# Mutational analysis of a nanobody binder to a Bdellovibrionales acylphosphatase

Target, an acylphosphatase from Bdellovibrionales: MSLVLRHYLISGRVQGVGYRAFSQEQAESLGLKGWVRNLNSGEVEILAEGSPFALQEFEKALKEGPASSQVDGLKFVDLSDPMELSGFEVIENGEEPWRKDSFV

Starting nanobody, numbered sequentially along the chain: QVQLVETGGGLVQAGGSLRLSCAASGNISSILEMGWFRQAPGKQRELVAAIDRDGSADYADSVKGRFTISRDNTKGSVYLQMNSLKPEDTAVYYCAALVRISPDDLQTYWGRGTQVTVSS

Co-folded model of the target and the binder:
Amino acid sequence: MSLVLRHYLISGRVQGVGYRAFSQEQAESLGLKGWVRNLNSGEVEILAEGSPFALQEFEKALKEGPASSQVDGLKFVDLSDPMELSGFEVIENGEEPWRKDSFV
Amino acid sequence: QVQLVETGGGLVQAGGSLRLSCAASGNISSILEMGWFRQAPGKQRELVAAIDRDGSADYADSVKGRFTISRDNTKGSVYLQMNSLKPEDTAVYYCAALVRISPDDLQTYWGRGTQVTVSS
């Protein structure tokens, strides 16, 4: 199967409610690689790489979120060229959405 | 609608091998991807391996090199060869299928599960 690299922006009441830890747990159980962070916009941002099967189950979990959250929107784009990431990490907050060609 | 039935679980000593089988029935032509999940007592269900129609496979890090997933498109079956088994592999193993139910919608179907117990 081809690995899919998918970039997510999640909106709603999703910061300060355990959403990043929840996302990490779900991604790890599904074998997804990548990271999650808060953005200054109030969104949660995720980069995830894995099988379409794993991503489908991940997105179902992301739309539900942890009990104290309210997900108002979830949008994503598929990126070209898998990155062969390792692990799934909560990383430092960001100011702007990540781009694959950005060097930080 | 897709139904999944697992077979091949059981008790095995550490270092041993088992082969799990899952037979799909119903609308098999709509299955995009099949796979195996497992759940040990007190832990959340985790993906073990997945395989698409072309035979490309993905594995959890904890089983890479030891487990092999394969698929028989003619029978609508998926298999998991489990070698070099460890006590940590003890779990209920569930077959799963990702199915296209409409042009825009996918749904996961689950089997009943089969117990694998690895003793030292």
């Amino acid at each position: 199967m081809s690995l899919v690299l998918r970039h997510y922006l999640i909106s709603g009441r999703v910061q300060g409610v355990g959403y990043r830890a929840f996302s990490q747990e779900q991604a790890e159980s599904l074998g997804l690689k990548g990271w999650v962070r808060n953005l200054n916009s109030g969104e949660v941002e995720i980069l995830a790489e894995g099988s379409p099967f794993a991503l489908q189950e991940f997105e179902k979990a992301l739309k539900e979120g942890p009990a104290s959250s309210q997900v108002d929107g979830l949008k994503f784009v598929d990126l070209s060229d898998p990155m062969e990431l390792s692990g799934f990490e909560v990383i430092e907050n960001g100011e702007e959405p990540w781009r694959k060609d950005s060097f930080v | 609608q897709v139904q999944l039935v697992e077979t091949g679980g059981g008790l095995v000593q550490a270092g041993g091998s088992l082969r799990l089988s899952c037979a799909a029935s119903g609308n098999i032509s709509s299955i995009l991807e099949m796979g195996w999940f497992r759940q040990a007592p007190g832990k959340q269900r985790e993906l073990v391996a997945a395989i698409d129609r072309d035979g490309s496979a993905d594995y959890a890090d904890s089983v890479k090199g030891r487990f092999t997933i394969s698929r028989d498109n003619t029978k609508g079956s998926v298999y998991l060869q489990m070698n070099s088994l460890k006590p940590e592999d003890t779990a209920v193993y569930y077959c799963a299928a990702l199915v296209r139910i409409s042009p825009d919608d996918l749904q996961t179907y689950w089997g009943r599960g089969t117990q694998v117990t690895v003793s030292s």

Structures and binding effects alike were computed, by scoring interfaces that a model had generated; none was measured.

## Glu33→Asn

The mutation Glu33→Asn, in CDR1 of the starting nanobody, was predicted to impair binding. In the starting design, the Glu33 side chain hydrogen-bonded to the backbone of the target's Phe53 and also packed against that residue. With Asn33, the model gave no dependable placement, so no replacement contacts could be read. Loss of the negative charge is one possible reason. The starting design was kept as the working design.

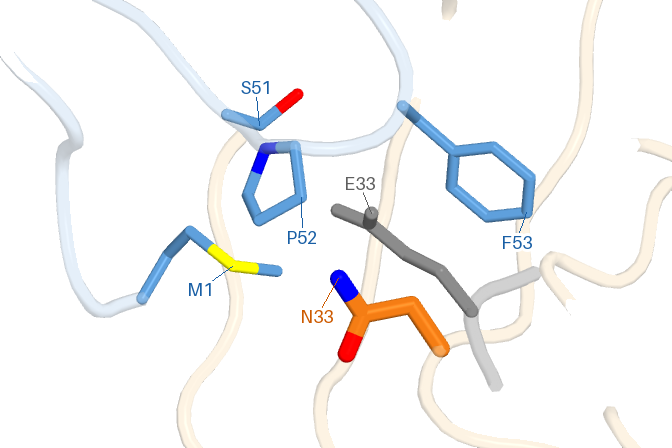
Close-up of Glu33→Asn (old side chain gray, new one orange) with target residues Met1, Ser51, Pro52 and Phe53 in blue. The close-ups each come from a single predicted structure, whose polar contacts are dashed; a bond that most other predictions lack is treated as absent in the text.

## Leu98→His

The mutation Leu98→His, in CDR3, was predicted to leave binding essentially unchanged. Leu98 had packed on Pro52, Phe53 and Gln56 of the target. His98 kept the contacts with Phe53 and Gln56, and added both packing and a hydrogen bond to Glu57. Elsewhere, binder residue Thr108 gained a hydrogen bond to Lys60, but Glu33 lost its bond to the Phe53 backbone and Leu106 lost its backbone hydrogen bond to Gln56. These gains and losses may have offset one another. The mutation was not carried forward.

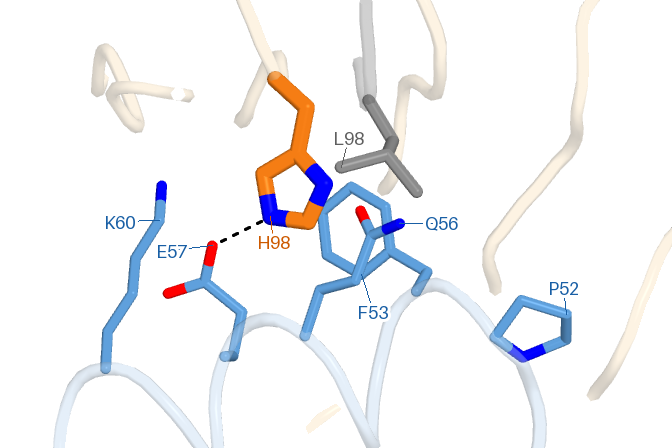
Close-up of Leu98→His with target residues Pro52, Phe53, Gln56, Glu57 and Lys60.

## Glu33→Asp

The mutation Glu33→Asp was predicted to stabilize the complex strongly, and it entered the working design. Asp33 still packed on the target's Phe53, although the hydrogen bond that Glu33 had made to the Phe53 backbone was absent. Phe37, in the binder's framework, gained packing on Glu57. These contacts alone do not account for so large an effect. Asp is close in size to the Asn tried earlier but carries a negative charge, which suggests that charge matters here along with side-chain length.

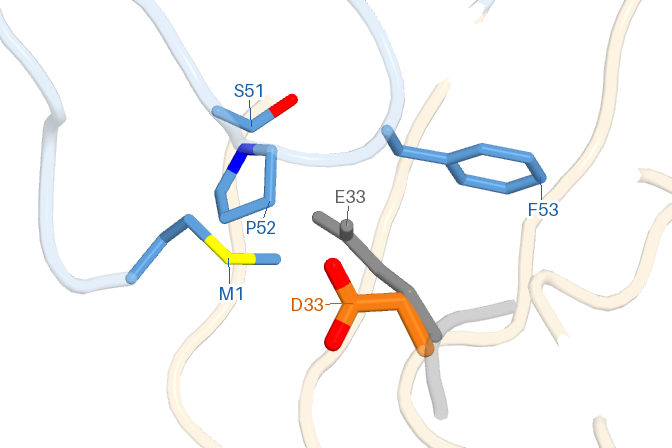
Close-up of Glu33→Asp with target residues Met1, Ser51, Pro52 and Phe53.

## Asp33→Glu/Asp58→Arg

The double mutation Asp33→Glu/Asp58→Arg was predicted to destabilize the complex severely. In the working design, Asp33 packed on the target's Phe53, and Asp58, in CDR2, packed on Met1. Neither replacement could be placed with confidence. Glu33 restored the residue of the weaker starting design, while Arg58 reversed the charge at its position and added length. The two contributions cannot be separated, and the working design was unchanged.

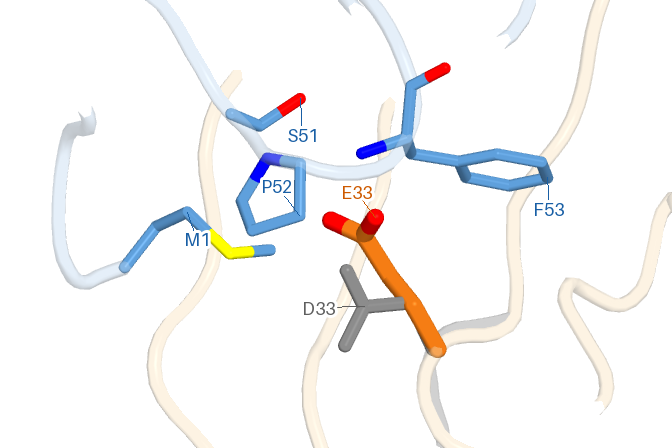
Close-up of Asp33→Glu, laid onto the earlier design's pose, with target residues Met1, Ser51, Pro52 and Phe53.

## Ala97→Leu/Thr108→Trp

The double mutation Ala97→Leu/Thr108→Trp, in CDR3, was likewise predicted to impair binding severely. Ala97 had made only marginal contact with the target's Phe53. Thr108 was more engaged, packing on Phe53 and Glu57 and hydrogen-bonding to Glu57. The model found no reliable arrangement for the variant. Both new side chains are much larger than the old, so crowding is a plausible cause, but neither can be blamed individually. The pair was discarded.

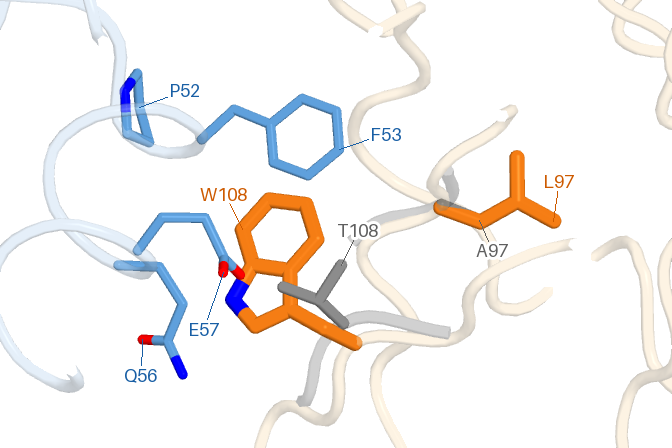
Close-up of Thr108→Trp and Ala97→Leu, laid onto the earlier design's pose, with target residues Pro52, Phe53, Gln56 and Glu57.

## Asp52→Asn/Leu106→Ser

The double mutation Asp52→Asn/Leu106→Ser was predicted to destabilize the complex. Asp52, in CDR2, had packed on the target's Met1; Asn52 made only slight contact with Ser2. In CDR3, the backbone of Leu106 had hydrogen-bonded to Gln56, whereas Ser106 merely grazed that residue. Contact was thus lost at both sites, and the smaller, polar Ser offers less nonpolar surface than Leu. How the penalty divided between the two is unknown. The working design stayed as it was.

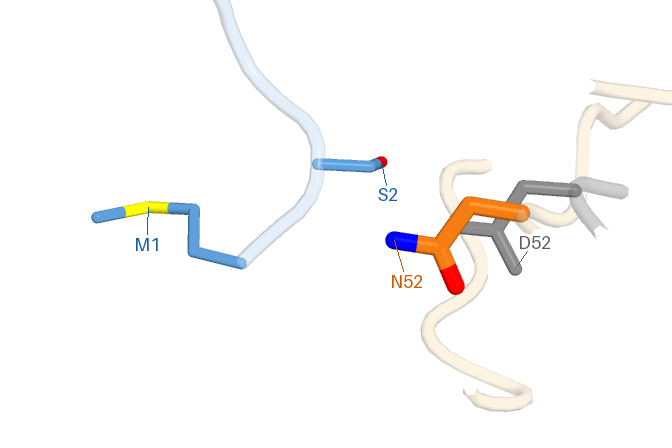
Close-up of Asp52→Asn with target residues Met1 and Ser2.

## Ser56→Arg

The mutation Ser56→Arg, in CDR2, was predicted to have almost no effect on binding. Ser56 had packed on the target's Met1. Arg56 retained that packing, and added a hydrogen bond between its backbone and that of Met1 as well as another bond to Ser2. The contacts do not explain why these additions brought no predicted benefit. Ser56 was retained.

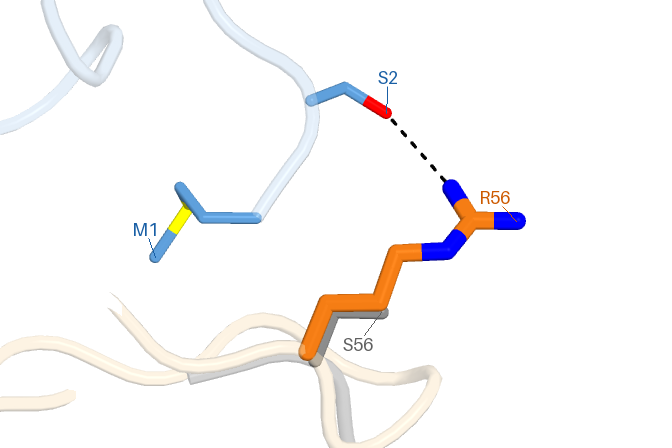
Close-up of Ser56→Arg with target residues Met1 and Ser2.

## Leu98→His/Gln107→Asp

The double mutation Leu98→His/Gln107→Asp, in CDR3, was predicted to improve binding greatly, and both changes were carried forward. His98 gave up the packing of Leu98 on the target's Pro52, kept Phe53 and Gln56, and hydrogen-bonded to Glu57. Gln107 had only skimmed Gln56; Asp107 instead formed a salt bridge with Lys60, a pairing of opposite charges. Among the framework residues, Leu47 gained packing on Phe53 and Ala54. Leu98→His had been neutral in the starting design, but that background contained Glu33, so this result does not assign the gain to either mutation.

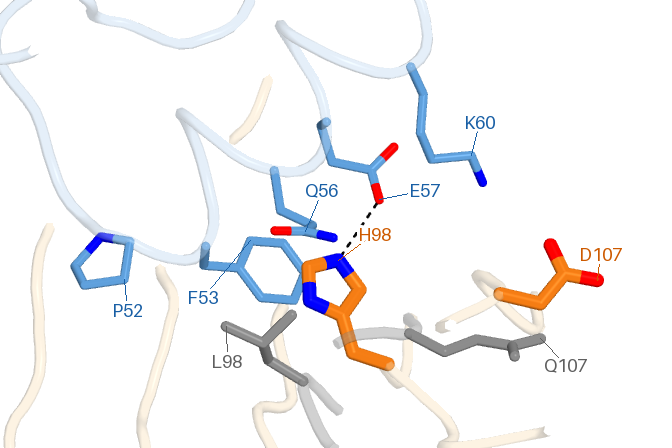
Close-up of Leu98→His and Gln107→Asp with target residues Pro52, Phe53, Gln56, Glu57 and Lys60.

## His98→Leu

The mutation His98→Leu, which left Asp107 in place, was predicted to impair binding. Leu98 recovered packing on the target's Pro52 and kept its contacts with Phe53 and Gln56, but the hydrogen bond to Glu57 disappeared. Binder residues Phe37 and Ala96 regained packing on Glu57 and Phe53 respectively, while Leu47 lost its contact with Phe53. In this background, then, His98 was favored over Leu, perhaps because its polar ring can bond to Glu57. His98 was kept.

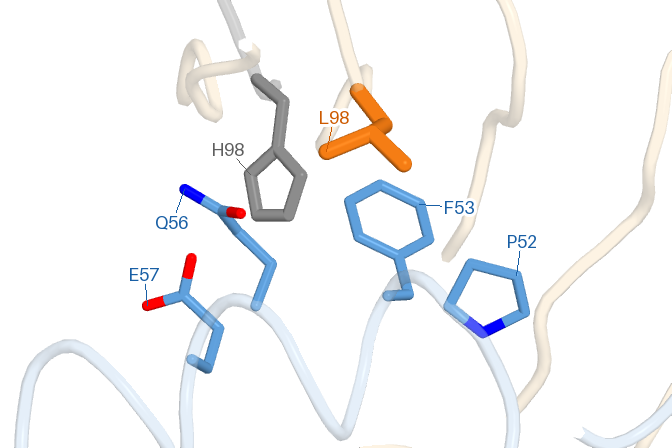
Close-up of His98→Leu with target residues Pro52, Phe53, Gln56 and Glu57.

## Asp107→Lys

The mutation Asp107→Lys was predicted to destabilize the complex severely. Asp107 had formed a salt bridge with the target's Lys60; Lys107 made only slight contact with it. The framework residue Gln44 also lost its hydrogen bond to the backbone of Glu25. Replacing an attraction between opposite charges with a repulsion between like ones is a likely reason. Asp107 remained in the working design.

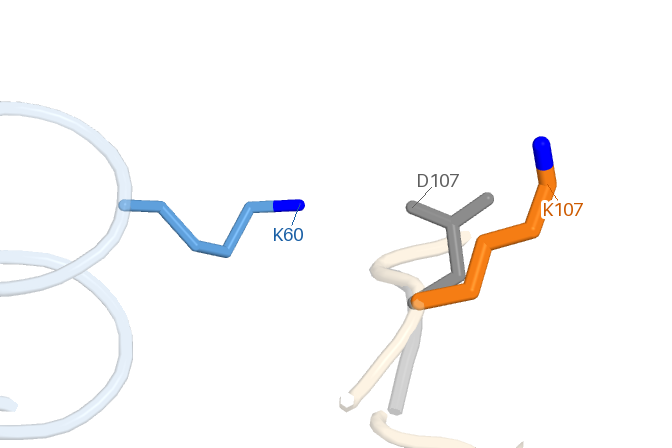
Close-up of Asp107→Lys with target residue Lys60.

## Asp58→Gly/His98→Asn

The double mutation Asp58→Gly/His98→Asn was predicted to impair binding severely. Asp58 had packed on the target's Met1 and Ser51, but Gly58, having no side chain, left only a faint contact with Met1. Asn98 still packed on Phe53 and hydrogen-bonded to Gln56, yet lost the bond that His98 had made to Glu57. Leu47 also lost its packing on Phe53 and Ala54. Reduced contact at both mutated positions fits the outcome, without showing which mattered more. Neither change was adopted.

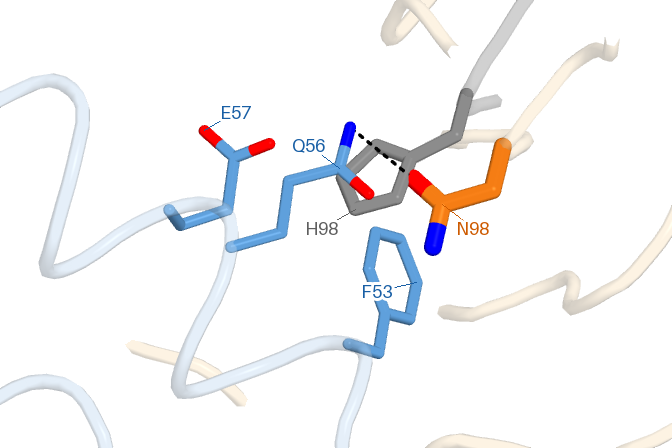
Close-up of His98→Asn with target residues Phe53, Gln56 and Glu57.

## Asp58→Val

The mutation Asp58→Val was predicted to destabilize the complex. Val58 packed on the same two target residues as Asp58, Met1 and Ser51, so the local contacts do not explain the loss. Changes appeared farther away: the salt bridge between Asp107 and the target's Lys60 was missing, and Leu47 no longer packed on Ala54. Asp52 did gain a hydrogen bond to the Met1 backbone. The more distant losses may account for the result, though the link to position 58 is unclear. Asp58 was retained.

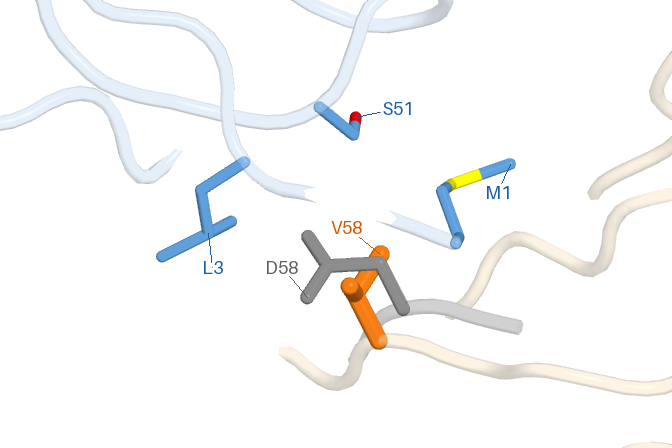
Close-up of Asp58→Val with target residues Met1, Leu3 and Ser51.

## His98→Phe

The mutation His98→Phe was predicted to impair binding severely. Phe98 packed on the target's Pro52, Phe53 and Gln56, but the hydrogen bond from position 98 to Glu57 was gone. Ala96 and Thr108 gained packing on Phe53, and Trp110 on Glu57, while Glu46 and Leu47 lost contacts with Ser29 and Phe53. Phe keeps an aromatic ring but has no polar group to bond with Glu57, which may be why extra packing did not compensate. The working design was not altered.

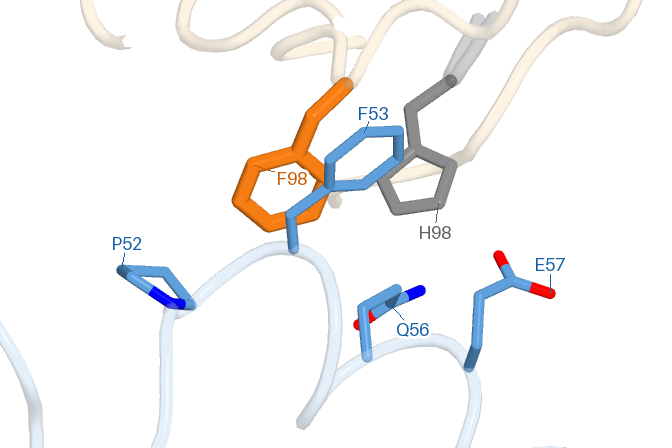
Close-up of His98→Phe with target residues Pro52, Phe53, Gln56 and Glu57.

## Ile51→Leu/Ser56→Trp

The double mutation Ile51→Leu/Ser56→Trp, in CDR2, was predicted to destabilize the complex severely. Both original residues had made only marginal contact with the target's Met1. Leu51 showed no lasting contact, whereas Trp56 packed on Met1 and Ser2. Meanwhile, Gln44 lost its hydrogen bond to the Glu25 backbone, and Leu47 its packing on Phe53 and Ala54. The bulk of Trp may have disturbed the fit elsewhere, but the share due to Leu51 is unknown. Both original residues were kept.

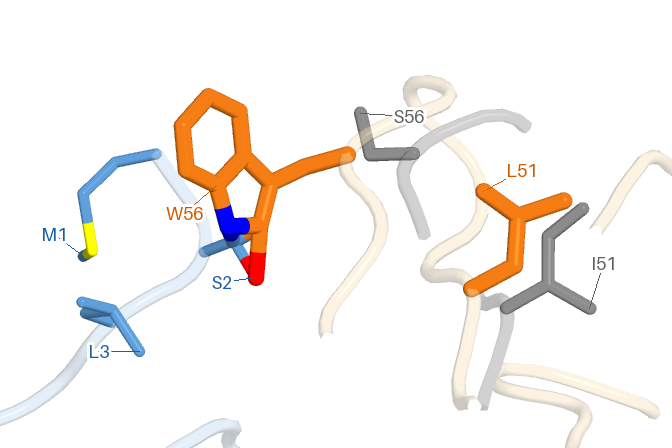
Close-up of Ser56→Trp and Ile51→Leu with target residues Met1, Ser2 and Leu3.

## Leu106→Lys/Thr108→Leu

The double mutation Leu106→Lys/Thr108→Leu was predicted to impair binding severely. Leu106 had packed on the target's Gln56. Thr108 had hydrogen-bonded to Glu57 and Lys60 and packed on Glu57. No trustworthy placement emerged for either new residue. The nonpolar Leu108 side chain cannot form hydrogen bonds as Thr can, which may have contributed, but the effect of Lys106 was not isolated. The pair was rejected.

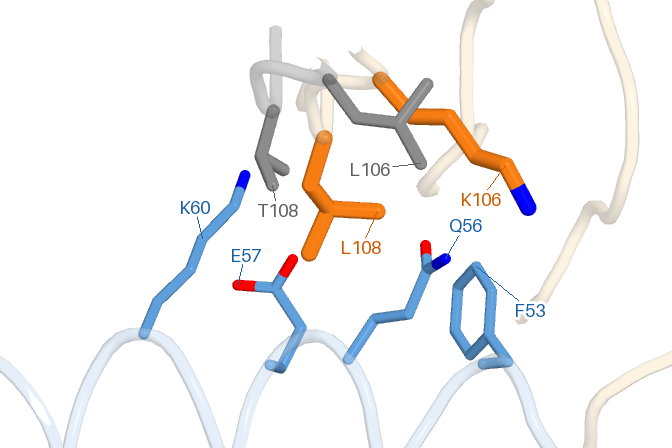
Close-up of Thr108→Leu and Leu106→Lys with target residues Phe53, Gln56, Glu57 and Lys60.

## Asp58→Tyr

The mutation Asp58→Tyr was predicted to improve binding, and it joined the working design. Tyr58 kept the packing of Asp58 on the target's Met1 and Ser51 and extended it to Leu3. The only listed loss was the packing of Glu46 on Ser29. A large aromatic side chain can cover more of this loop surface than Asp or Val, a reasonable explanation for the gain.

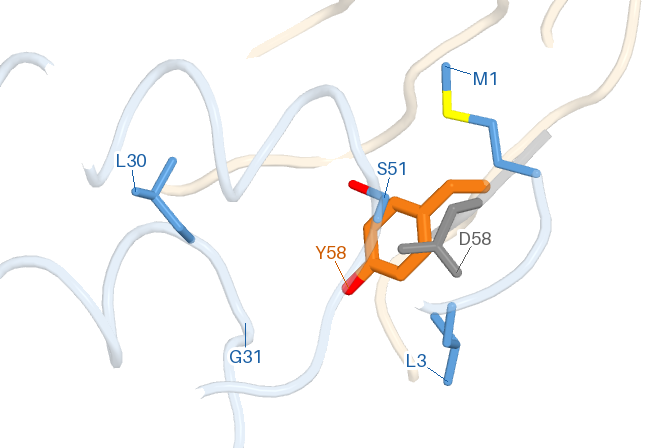
Close-up of Asp58→Tyr with target residues Met1, Leu3, Leu30, Gly31 and Ser51.

## Gly35→Phe

The mutation Gly35→Phe, in CDR1, was predicted to destabilize the complex severely. Gly35 had made only slight contact with the target's Phe53, and the model produced no credible position for Phe35. Gly has no side chain, so a bulky ring may simply not fit there. Gly35 was kept.

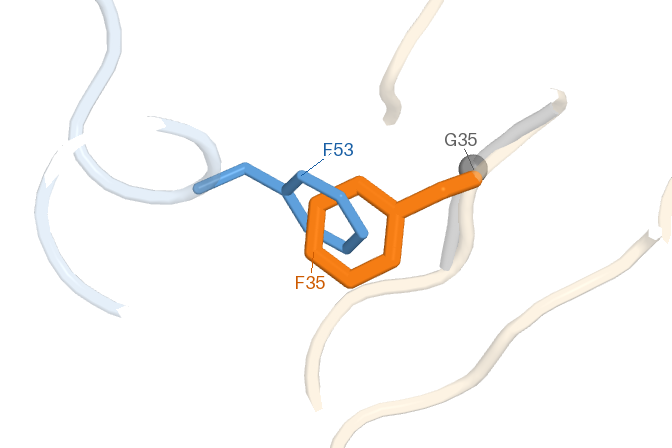
Close-up of Gly35→Phe, laid onto the earlier design's pose, with target residue Phe53.

## Final design

The best design overall carried Glu33→Asp, Asp58→Tyr, Leu98→His and Gln107→Asp, and was predicted to bind far more strongly than the starting nanobody.

Final nanobody: QVQLVETGGGLVQAGGSLRLSCAASGNISSILDMGWFRQAPGKQRELVAAIDRDGSAYYADSVKGRFTISRDNTKGSVYLQMNSLKPEDTAVYYCAAHVRISPDDLDTYWGRGTQVTVSS

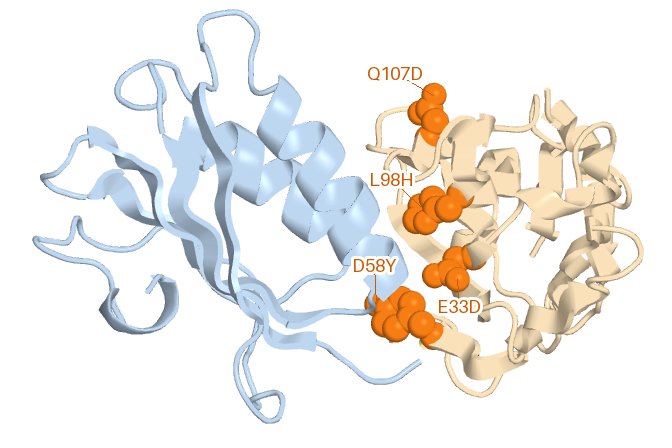
The whole final complex, with the target in pale blue, the binder in pale orange and the side chains that differ from the start as orange spheres.

## What this target wants from a binder

The predictions favored a binder that combined packing around Phe53 and Met1 with polar partners for Glu57 and Lys60. At position 33, beside Phe53, they favored a short acidic side chain: Asp surpassed Glu, and neutral Asn was worse than Glu. At position 98, His was preferred to Leu and Phe once Asp107 was present, consistent with a need for both packing and a hydrogen bond to Glu57. Asn98 was tested only alongside Gly58, so its own effect remains open.

Position 107 favored an acid facing Lys60, and Lys there was strongly disfavored. Position 58 favored a broad aromatic side chain over Met1, Leu3 and Ser51; Val was worse than Asp, while Gly and Arg failed only in combination with other changes.

Thr108 bonded to Glu57 and Lys60, and Leu106 packed on Gln56. Keeping both is the cautious choice, since their replacements were tested only in pairs. In the framework, Gln44 and Leu47 supported the interface through Glu25, Ser29, Leu30, Phe53 and Ala54, but neither was mutated. The predictions advised against Phe at position 35. They also gave reason for caution about bulk at positions 56, 97 and 108, although Arg56 alone was neutral. More contacts did not always mean better predicted binding.